Mutational analysis of a nanobody against a Campylobacter response regulator

The target was a response regulator from Campylobacter, possibly one domain of a longer protein, and the binder was a nanobody of 125 residues. The structures and binding outcomes described here were all computed and would need experimental confirmation. Each chain was numbered sequentially from its first residue, and every mutation was made in the binder.

Target sequence: MSNNILKNDLKIMLIEPNASSAEVEKALLEHISDVGHVLVQKNPLGALNLLRLSNSFSMIIAEINMPKINGFDFIKNLEKNDLLGIPVILMSADESLKDRAIEIGAFGFLQKPIYFADLKAMVEQAASMIL

Starting design: QVQLQESGGGLVQAGGSLRLSCAASGHTSRINAMGWFRQAPGKEREFVGAIYFVSDYKSYADSVKDRFTISRDNAKNTVYLEMNNLKPEDTAVYYCAARGIGYGSSYDPDNYAYWGQGTQVTVSS

The predicted pose of the binder on its target:
Amino acid sequence: MSNNILKNDLKIMLIEPNASSAEVEKALLEHISDVGHVLVQKNPLGALNLLRLSNSFSMIIAEINMPKINGFDFIKNLEKNDLLGIPVILMSADESLKDRAIEIGAFGFLQKPIYFADLKAMVEQAASMIL
Amino acid sequence: QVQLQESGGGLVQAGGSLRLSCAASGHTSRINAMGWFRQAPGKEREFVGAIYFVSDYKSYADSVKDRFTISRDNAKNTVYLEMNNLKPEDTAVYYCAARGIGYGSSYDPDNYAYWGQGTQVTVSS
């Protein structure tokens, strides 16, 4: 099997309810050379619906602190809907949530504010898992 | 796809130490976490501890916390279980397990796709 990943072939689901944060995060992601598309969802229910209809997403990056269904609940819903194999990266300003995020199944955790180098490394690590 | 091989089991007196190794081979790039489980005769397989590769997060069962340590050799796809202050109730077959991307507790053996054959640890009083 070829190990070559075409530039701009990663499709990322970004779940972020804060519009200003989503704009910054999307822009950072789009500067990663392997990222081809970033689809922003403001709430996790919309994201779940899209994921049930399509399995083309390479990874999911989601804020933990969301109303009604938080990032932890979102991961549980992925499991319940048999949407396995999609790495989930959780984001939060609260670093104390890191251990819990990993234990419930997140691939990784990013503390806000998000720095480009940390985001790029995490995306590249997640991408290597889906090859 | 992924093969796991445990080593390092044996007979040890209570209070002693052992180091178990688990070497992974095959399609190891898809492994996100590796863990240790154990099974004593007549009992169900129980979680001992796990390590997540990207985060380096480590989780342990309460019964072994502070006595057992999991570590990883990044270059060799090998995970170690350092067992100190061993007790007779630690006597069991110890299994290495590995999982890819997936959700759910590291404590649940059903969340691990790959398993080794096991290595016997016997702790005498």

In the starting model, Tyr103 of CDR3 packed against target residues Ile75, Leu78, Glu79, Leu84, Val88 and Gly105, and its side chain hydrogen-bonded to the backbone of Leu83 and Ile86. Beside it, the backbone of Gly104 bonded to that of target Ile104, while Ile101 packed on Gly85, Pro87, Phe107 and Met129. In CDR2, Tyr52 and Ser55 lay against Ile102, Val54 against Phe107 and Gln125, and Tyr57 against Asp99, Ile102 and Glu103, with a hydrogen bond to Glu103. In CDR1, the Arg30 side chain bonded to the backbone of Leu131. The site was therefore largely nonpolar, with acidic residues among the contacts of CDR2. Each mutant was built on the best design so far, called the template, and replaced it only if predicted to bind better.

1. The first mutant combined Tyr103 to Met with Gly104 to Arg. Tyr103 filled the nonpolar pocket described above, and Gly104 made its backbone bond to target Ile104. In the event of these two mutations, affinity for the target was predicted to decrease greatly, and the template stood. The model gave no reliable placement, so no new contacts could be read. A large, charged side chain in place of glycine was one plausible cause, but the pair was not separated.

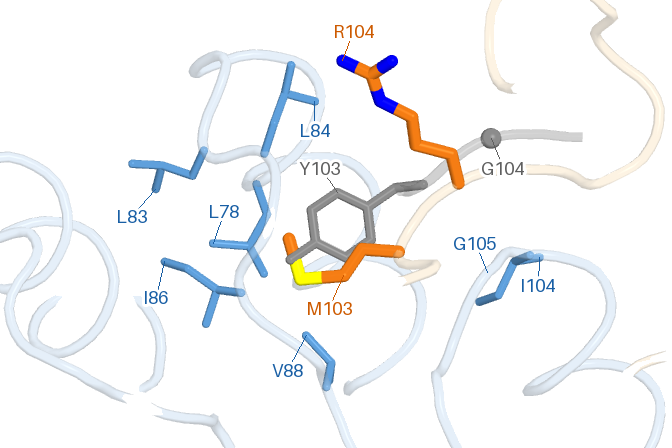
Close-up of Tyr103 to Met and Gly104 to Arg, with the old side chains gray, the new ones orange and target residues Leu78, Leu83, Leu84, Ile86, Val88, Ile104 and Gly105 blue. Dashes in these pictures mark polar contacts in a single prediction; the text counts only contacts that most of the models share.

2. The second mutant carried Tyr52 to Trp and Ser106 to Asp. Tyr52 had packed on target Ile102, and Ser106 had only brushed Glu103. This binder was predicted to underperform the template in binding the target, and was set aside. Trp52 gained contacts with Glu103 and Gly105, and Asp106 packed on Glu103 and formed a backbone bond with it. Placing one acid against another probably offset those gains.

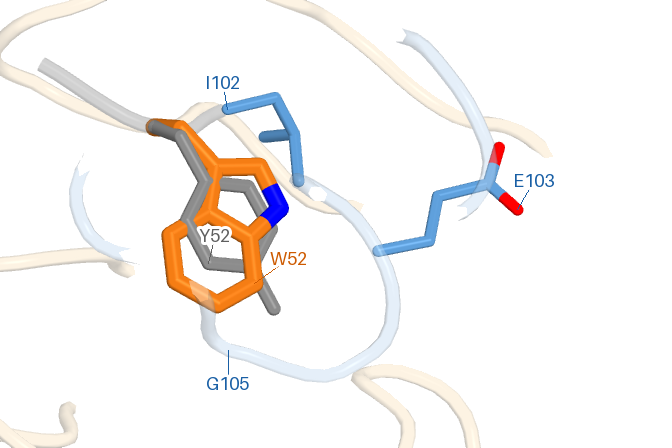
Close-up of Tyr52 to Trp, with target residues Ile102, Glu103 and Gly105.

3. The third mutant changed Tyr52 to His, Ser106 to Met and Tyr107 to Arg. Tyr52 had packed on target Ile102, while Ser106 and Tyr107 had made only slight contact with Glu103. With all three in place, the binder was predicted to outbind the template, and it became the new one. His52 kept Ile102 and its side chain bonded to the backbone of Ala106 and Phe107. Met106 and Arg107 still made marginal contact, and Ile101 lost Phe107. The added polar bonds of His52 may have helped, although the three mutations were not tested apart.

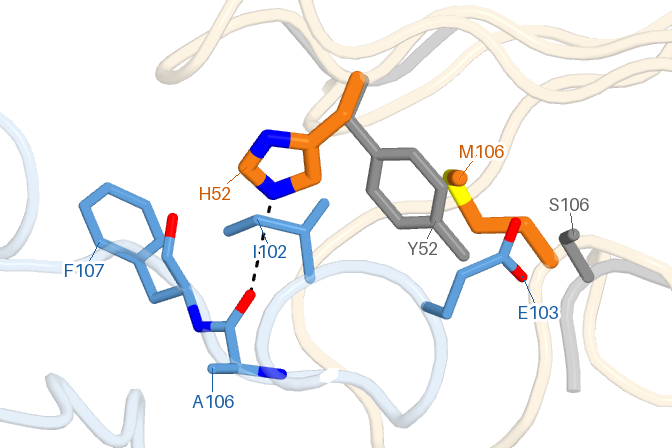
Close-up of Tyr52 to His and Ser106 to Met, with target residues Ile102, Glu103, Ala106 and Phe107.

4. The fourth mutant joined Arg30 to Trp, His52 to Phe and Gly104 to Ser. The Arg30 side chain had bonded to the backbone of target Leu131, His52 had held Ile102 and the backbone of Ala106 and Phe107, and Gly104 had paired with Ile104. The binding call for this combination was a large predicted loss, so the template was kept. No trustworthy placement emerged. Trp30 and Phe52 could not have replaced the charged or polar bonding of the residues they displaced, which may have contributed.

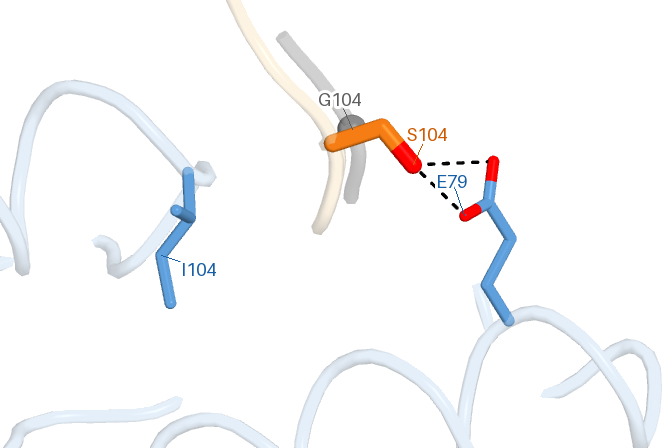
Close-up of Gly104 to Ser, with target residues Glu79 and Ile104.

5. The fifth mutant paired Ile31 to Tyr with Ser55 to Tyr. Ile31 had lightly touched target Met129, and the small Ser55 had packed on Ile102. In the event of both mutations, affinity was predicted to fall sharply, and the template was retained. The modelled complex was again too uncertain to yield contacts. Tyrosine is much larger than serine, so crowding at position 55 was possible, but Tyr31 could equally have been at fault.

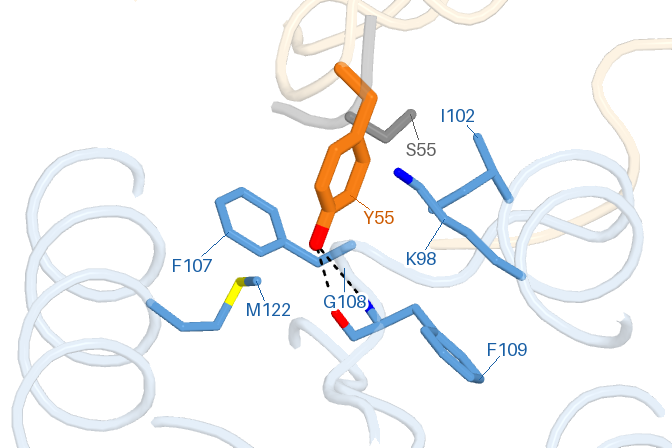
Close-up of Ser55 to Tyr, with target residues Lys98, Ile102, Phe107, Gly108, Phe109 and Met122.

6. The sixth mutant carried Arg30 to Lys and Gly102 to Arg. The Arg30 side chain had bonded to the backbone of target Leu131, and Gly102 had grazed Gly105. This binder was predicted to outperform the template in binding the target, and both mutations were carried forward. Lys30 bonded to the backbone of Met129 as well as Leu131, Arg102 packed on Leu84, and Ile101 regained Phe107. The additional contacts were consistent with the gain, but did not show which mutation mattered more.

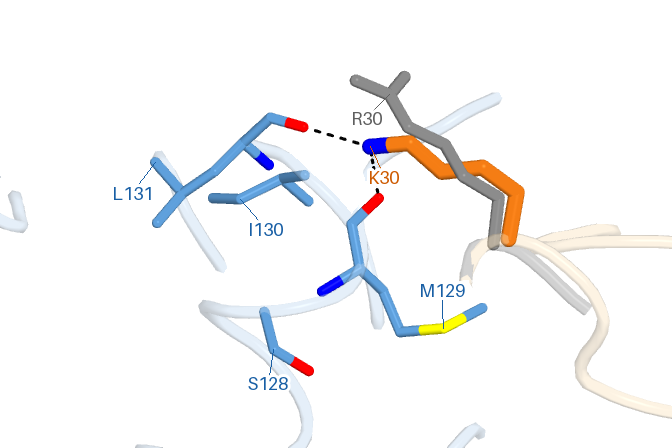
Close-up of Arg30 to Lys, with target residues Ser128, Met129, Ile130 and Leu131.

7. The seventh mutant combined Lys30 to Asp, His52 to Arg and Gly104 to Tyr. Lys30 had bonded to the backbone of target Met129 and Leu131, His52 had packed on Ile102 and bonded to the backbone of Phe107, and Gly104 had kept its backbone bond to Ile104. With these in place, the binder was predicted to fall far below the template, which was left unchanged. No dependable interface was modelled. The charge reversal at position 30 and the bulk added at 104 were both plausible causes.

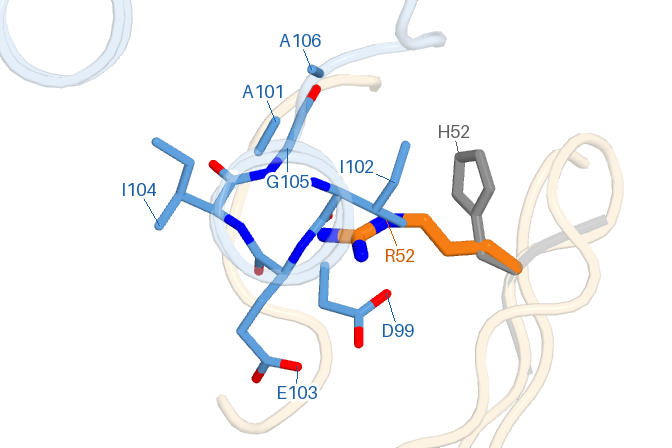
Close-up of His52 to Arg, the variant laid onto the earlier design's pose, with target residues Asp99, Ala101, Ile102, Glu103, Ile104, Gly105 and Ala106.

8. The eighth mutant changed Ser55 to Gln, Gly100 to Asp and Tyr103 to Arg. Ser55 had packed on target Ile102, Gly100 had skimmed Met129, and Tyr103 had occupied its nonpolar pocket. The binding call was a large predicted loss, and the mutant was dropped. Gln55 moved to Lys98 and the backbone of Phe109, Asp100 found no lasting partner, and Arg103 kept only Leu78 and a bond to the backbone of Leu84. A charged side chain probably suited that nonpolar pocket poorly, though the other two mutations may also have cost affinity.

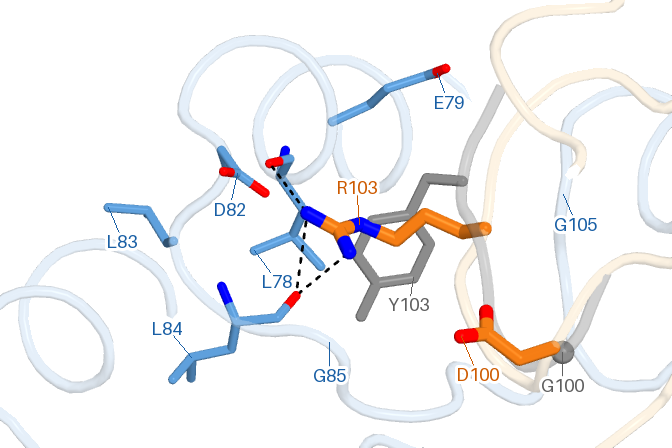
Close-up of Tyr103 to Arg and Gly100 to Asp, with target residues Leu78, Glu79, Asp82, Leu83, Leu84, Gly85 and Gly105.

9. The ninth mutant carried Ser59 to Arg and Arg102 to Lys. Ser59 had hydrogen-bonded to target Glu103, and Arg102 had packed on Leu84. In the event of these mutations, affinity was predicted to stay about the same, so the template was not replaced. Arg59 formed a salt bridge with Glu103, but Lys102 gave up Leu84 for a faint touch on Gly105, and Met106 lost its backbone bond to Glu103. The new charge pairing may simply have been balanced by these losses.

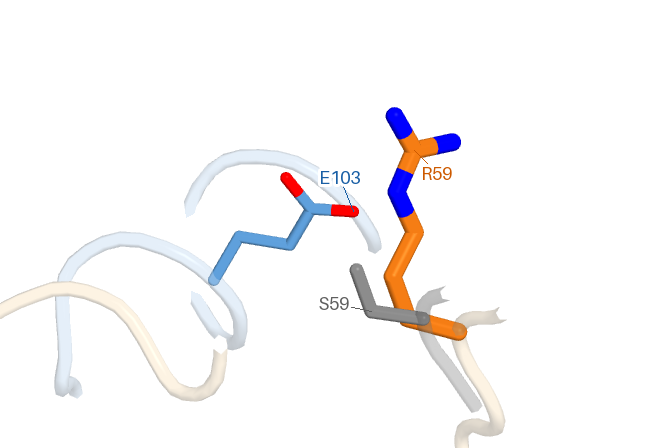
Close-up of Ser59 to Arg, with target residue Glu103.

10. The tenth mutant joined Asn32 to Asp with Tyr57 to Ile. Asn32 had packed on target Phe107 and Met129, and Tyr57 on Asp99, Ile102 and Glu103, with a hydrogen bond to Glu103. This binder was predicted to underperform the template, which was retained. Asp32 kept both contacts. Ile57 added Lys98 but lost Glu103, and Met106 and Arg107 also lost their bonds to that residue. Isoleucine cannot hydrogen-bond through its side chain, which probably weakened the hold on Glu103.

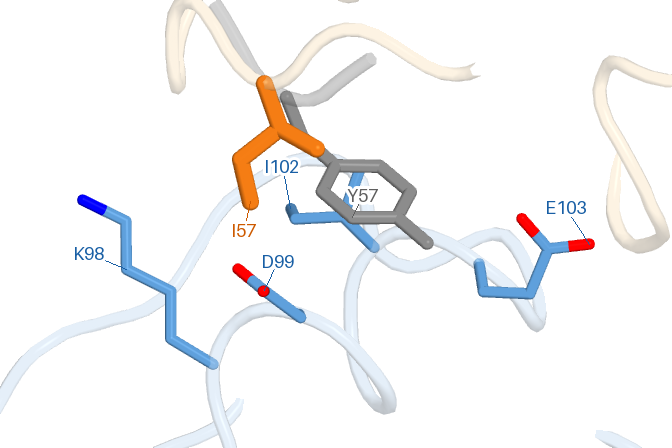
Close-up of Tyr57 to Ile, with target residues Lys98, Asp99, Ile102 and Glu103.

11. The eleventh mutant combined Lys30 to Met with His52 to Tyr. Lys30 had bonded to the backbone of target Met129 and Leu131, and His52 had packed on Ile102 and bonded to the backbone of Phe107. With both in place, the binder was predicted to do worse than the template, and neither mutation was kept. Met30 retained only a weak touch on Met129, whereas Tyr52 gained packing on Phe107 and a bond to the backbone of Ala106. Methionine's inability to replace lysine's polar bonds was a likely contributor.

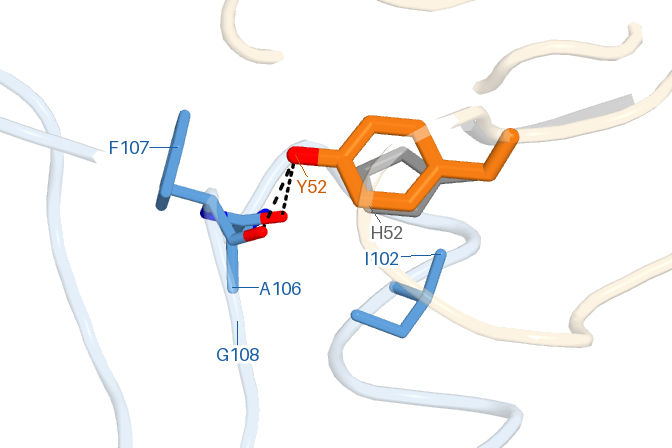
Close-up of His52 to Tyr, with target residues Ile102, Ala106, Phe107 and Gly108.

12. The twelfth mutant paired Lys30 to His with Tyr57 to Phe. Lys30 had bonded to the backbone of target Met129 and Leu131, and Tyr57 had combined packing on Asp99, Ile102 and Glu103 with its bond to Glu103. The binding call was a predicted loss, and the template stayed in place. His30 kept both bonds and packed on Leu131. Phe57 kept all the packing but not the hydrogen bond, since it lacks tyrosine's hydroxyl; this was the likeliest visible cost.

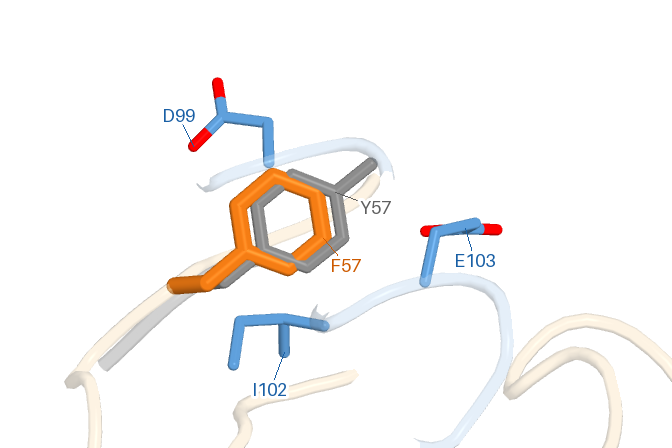
Close-up of Tyr57 to Phe, with target residues Asp99, Ile102 and Glu103.

13. The thirteenth mutant carried Gly104 to Met and Met106 to Arg. Gly104 had made its backbone bond to target Ile104, and Met106 a backbone bond to Glu103. In the event of this pair, affinity was predicted to drop severely, and the template was unchanged. No firm binding arrangement was found. The added bulk at position 104 may have been responsible, but the effect of Arg106 could not be separated from it.

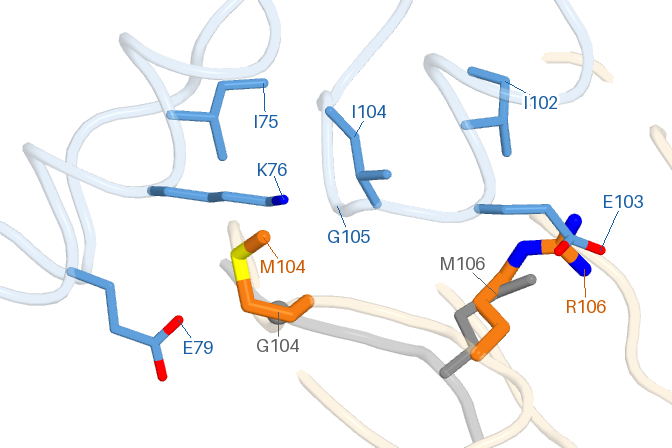
Close-up of Gly104 to Met and Met106 to Arg, with target residues Ile75, Lys76, Glu79, Ile102, Glu103, Ile104 and Gly105.

14. The fourteenth mutant changed Val54 to Ile and Gly100 to Tyr. Val54 had packed on target Phe107 and Met122, and Gly100 had lightly touched Met129. This binder was predicted to bind less well than the template and was not adopted. Ile54 exchanged Met122 for Gln125, and Tyr100 made no stable contact. Lys30, Asn32 and Ile101 each lost a contact as well. The large tyrosine may have disturbed its surroundings, but Ile54 could not be excluded.

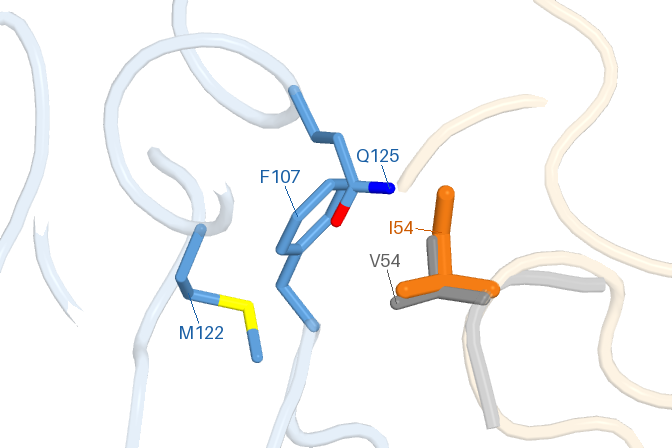
Close-up of Val54 to Ile, with target residues Phe107, Met122 and Gln125.

15. The fifteenth mutant combined Ser55 to Arg with Tyr57 to Trp. Ser55 had packed on target Ile102, and Tyr57 had held Asp99, Ile102 and Glu103. With both in place, the binder was predicted to fall well short of the template, which remained in use. The interface could not be modelled with confidence. Both new side chains were larger than the old ones, so crowding was a reasonable but unproven explanation.

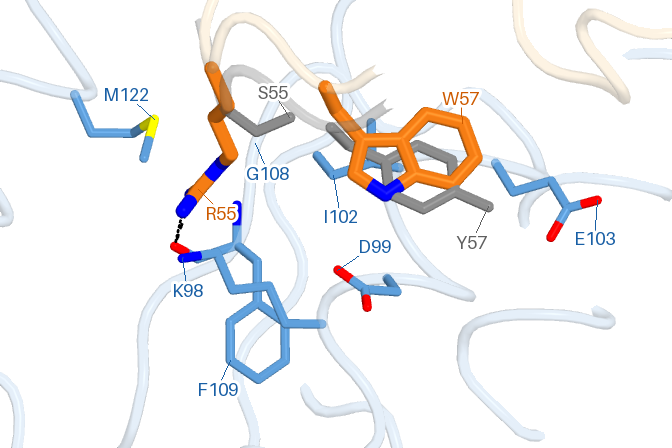
Close-up of Tyr57 to Trp and Ser55 to Arg, with target residues Lys98, Asp99, Ile102, Glu103, Gly108, Phe109 and Met122.

16. The sixteenth mutant joined Asn32 to Leu with Tyr103 to Leu. Asn32 had packed on target Phe107 and Met129, and Tyr103 had filled its pocket while bonding to the backbone of Leu83 and Ile86. The binding call was a predicted gain, and this mutant became the template. Leu32 kept both contacts. Leu103 gave up tyrosine's side-chain bonds but still packed on Ile75, Leu78, Leu84 and Val88, and its backbone bonded to Leu84. Two nonpolar side chains facing nonpolar surroundings probably accounted for the gain, in unknown shares.

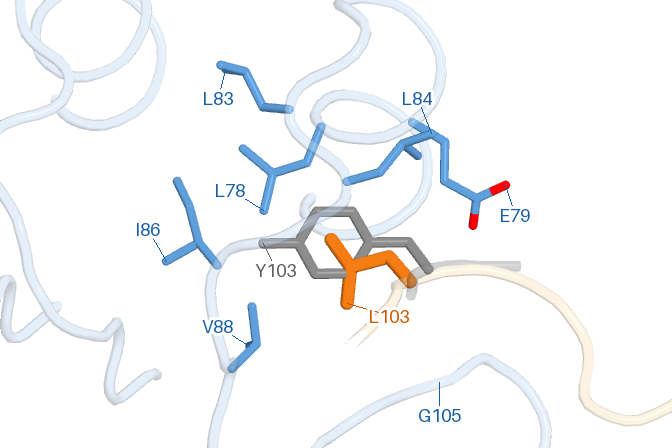
Close-up of Tyr103 to Leu, with target residues Leu78, Glu79, Leu83, Leu84, Ile86, Val88 and Gly105.

17. The seventeenth mutant carried Ile31 to Lys and Leu32 to Ile. Ile31 had slightly touched target Met129, and Leu32 had packed on Phe107 and Met129. In the event of these mutations, affinity was predicted to decrease, and the template was kept. Lys31 still only skimmed Met129, while Ile32 lost that residue and held Phe107 alone. Leucine and isoleucine are equally nonpolar, so polarity did not explain any effect at position 32; the lost contact may have.

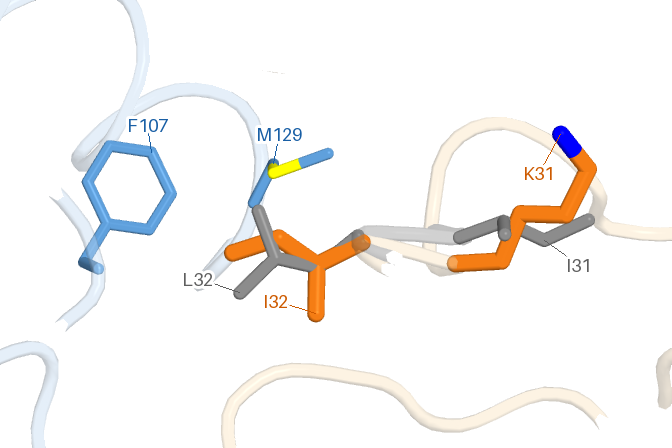
Close-up of Leu32 to Ile and Ile31 to Lys, with target residues Phe107 and Met129.

18. The eighteenth mutant paired Tyr57 to Ile with Gly104 to Leu. Tyr57 had packed on target Asp99, Ile102 and Glu103 and bonded to Glu103, and Gly104 had kept its backbone bond to Ile104. This binder was predicted to perform far worse than the template, and neither mutation was kept. Ile57 exchanged Glu103 for Lys98, and Leu104 packed on Glu79 and Leu84 without the backbone bond. The loss of both hydrogen bonds probably contributed.

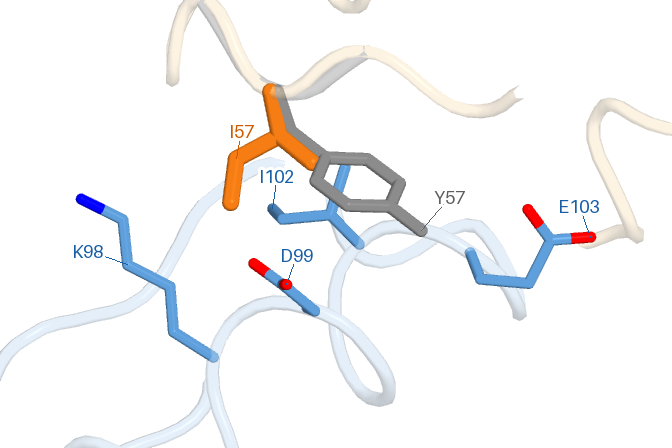
Close-up of Tyr57 to Ile, with target residues Lys98, Asp99, Ile102 and Glu103.

The sixteenth mutant was therefore the best design overall, and was predicted to bind far better than the starting one. It differed by Arg30 to Lys, Asn32 to Leu, Tyr52 to His, Gly102 to Arg, Tyr103 to Leu, Ser106 to Met and Tyr107 to Arg.

Final design: QVQLQESGGGLVQAGGSLRLSCAASGHTSKILAMGWFRQAPGKEREFVGAIHFVSDYKSYADSVKDRFTISRDNAKNTVYLEMNNLKPEDTAVYYCAARGIRLGSMRDPDNYAYWGQGTQVTVSS

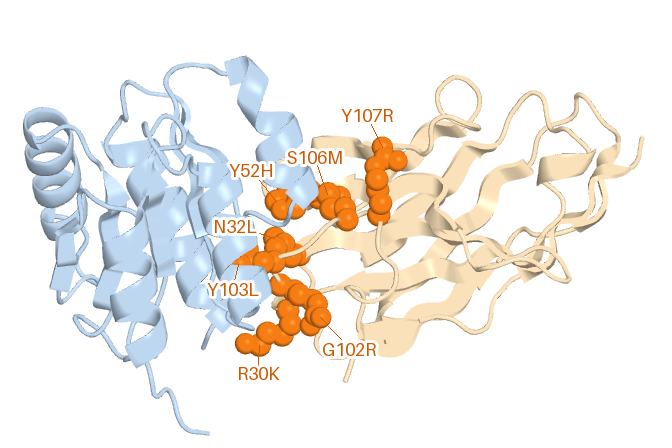
The whole final complex, with the target pale blue, the binder pale orange and the side chains that differ from the start shown as orange spheres.

What this target wants from a binder

The predictions favored a nonpolar residue at binder position 103, facing target Ile75, Leu78, Leu84 and Val88. Leucine appeared in the best design, while arginine appeared in a much weaker one. Next to it, glycine was favored at 104: arginine, serine, tyrosine, methionine and leucine all accompanied large predicted losses, though never alone.

Tyrosine was favored at 57, where it combined packing with a hydrogen bond to target Glu103; isoleucine, phenylalanine and tryptophan all came with losses. Small serine was favored at 55, as tyrosine, glutamine and arginine each came with large ones. At 52, histidine was favored over tyrosine, tryptophan, phenylalanine and arginine, again always in combination.

In CDR1, lysine at 30 suited the exposed backbone of Met129 and Leu131, and leucine at 32 suited Phe107 and Met129. Near Glu103, methionine at 106 and arginine at 107 belonged to the best design, the latter forming a salt bridge, whereas aspartate at 106 came with a loss. Positions 59 and 102 seemed more forgiving, since changing both together left predicted affinity about level.

The predictions thus advised against side chains at 104, bulk at 55, charge in the pocket of 103 and acids facing Glu103. Because every mutant carried at least two mutations, these remain preferences for single positions, not proven rules.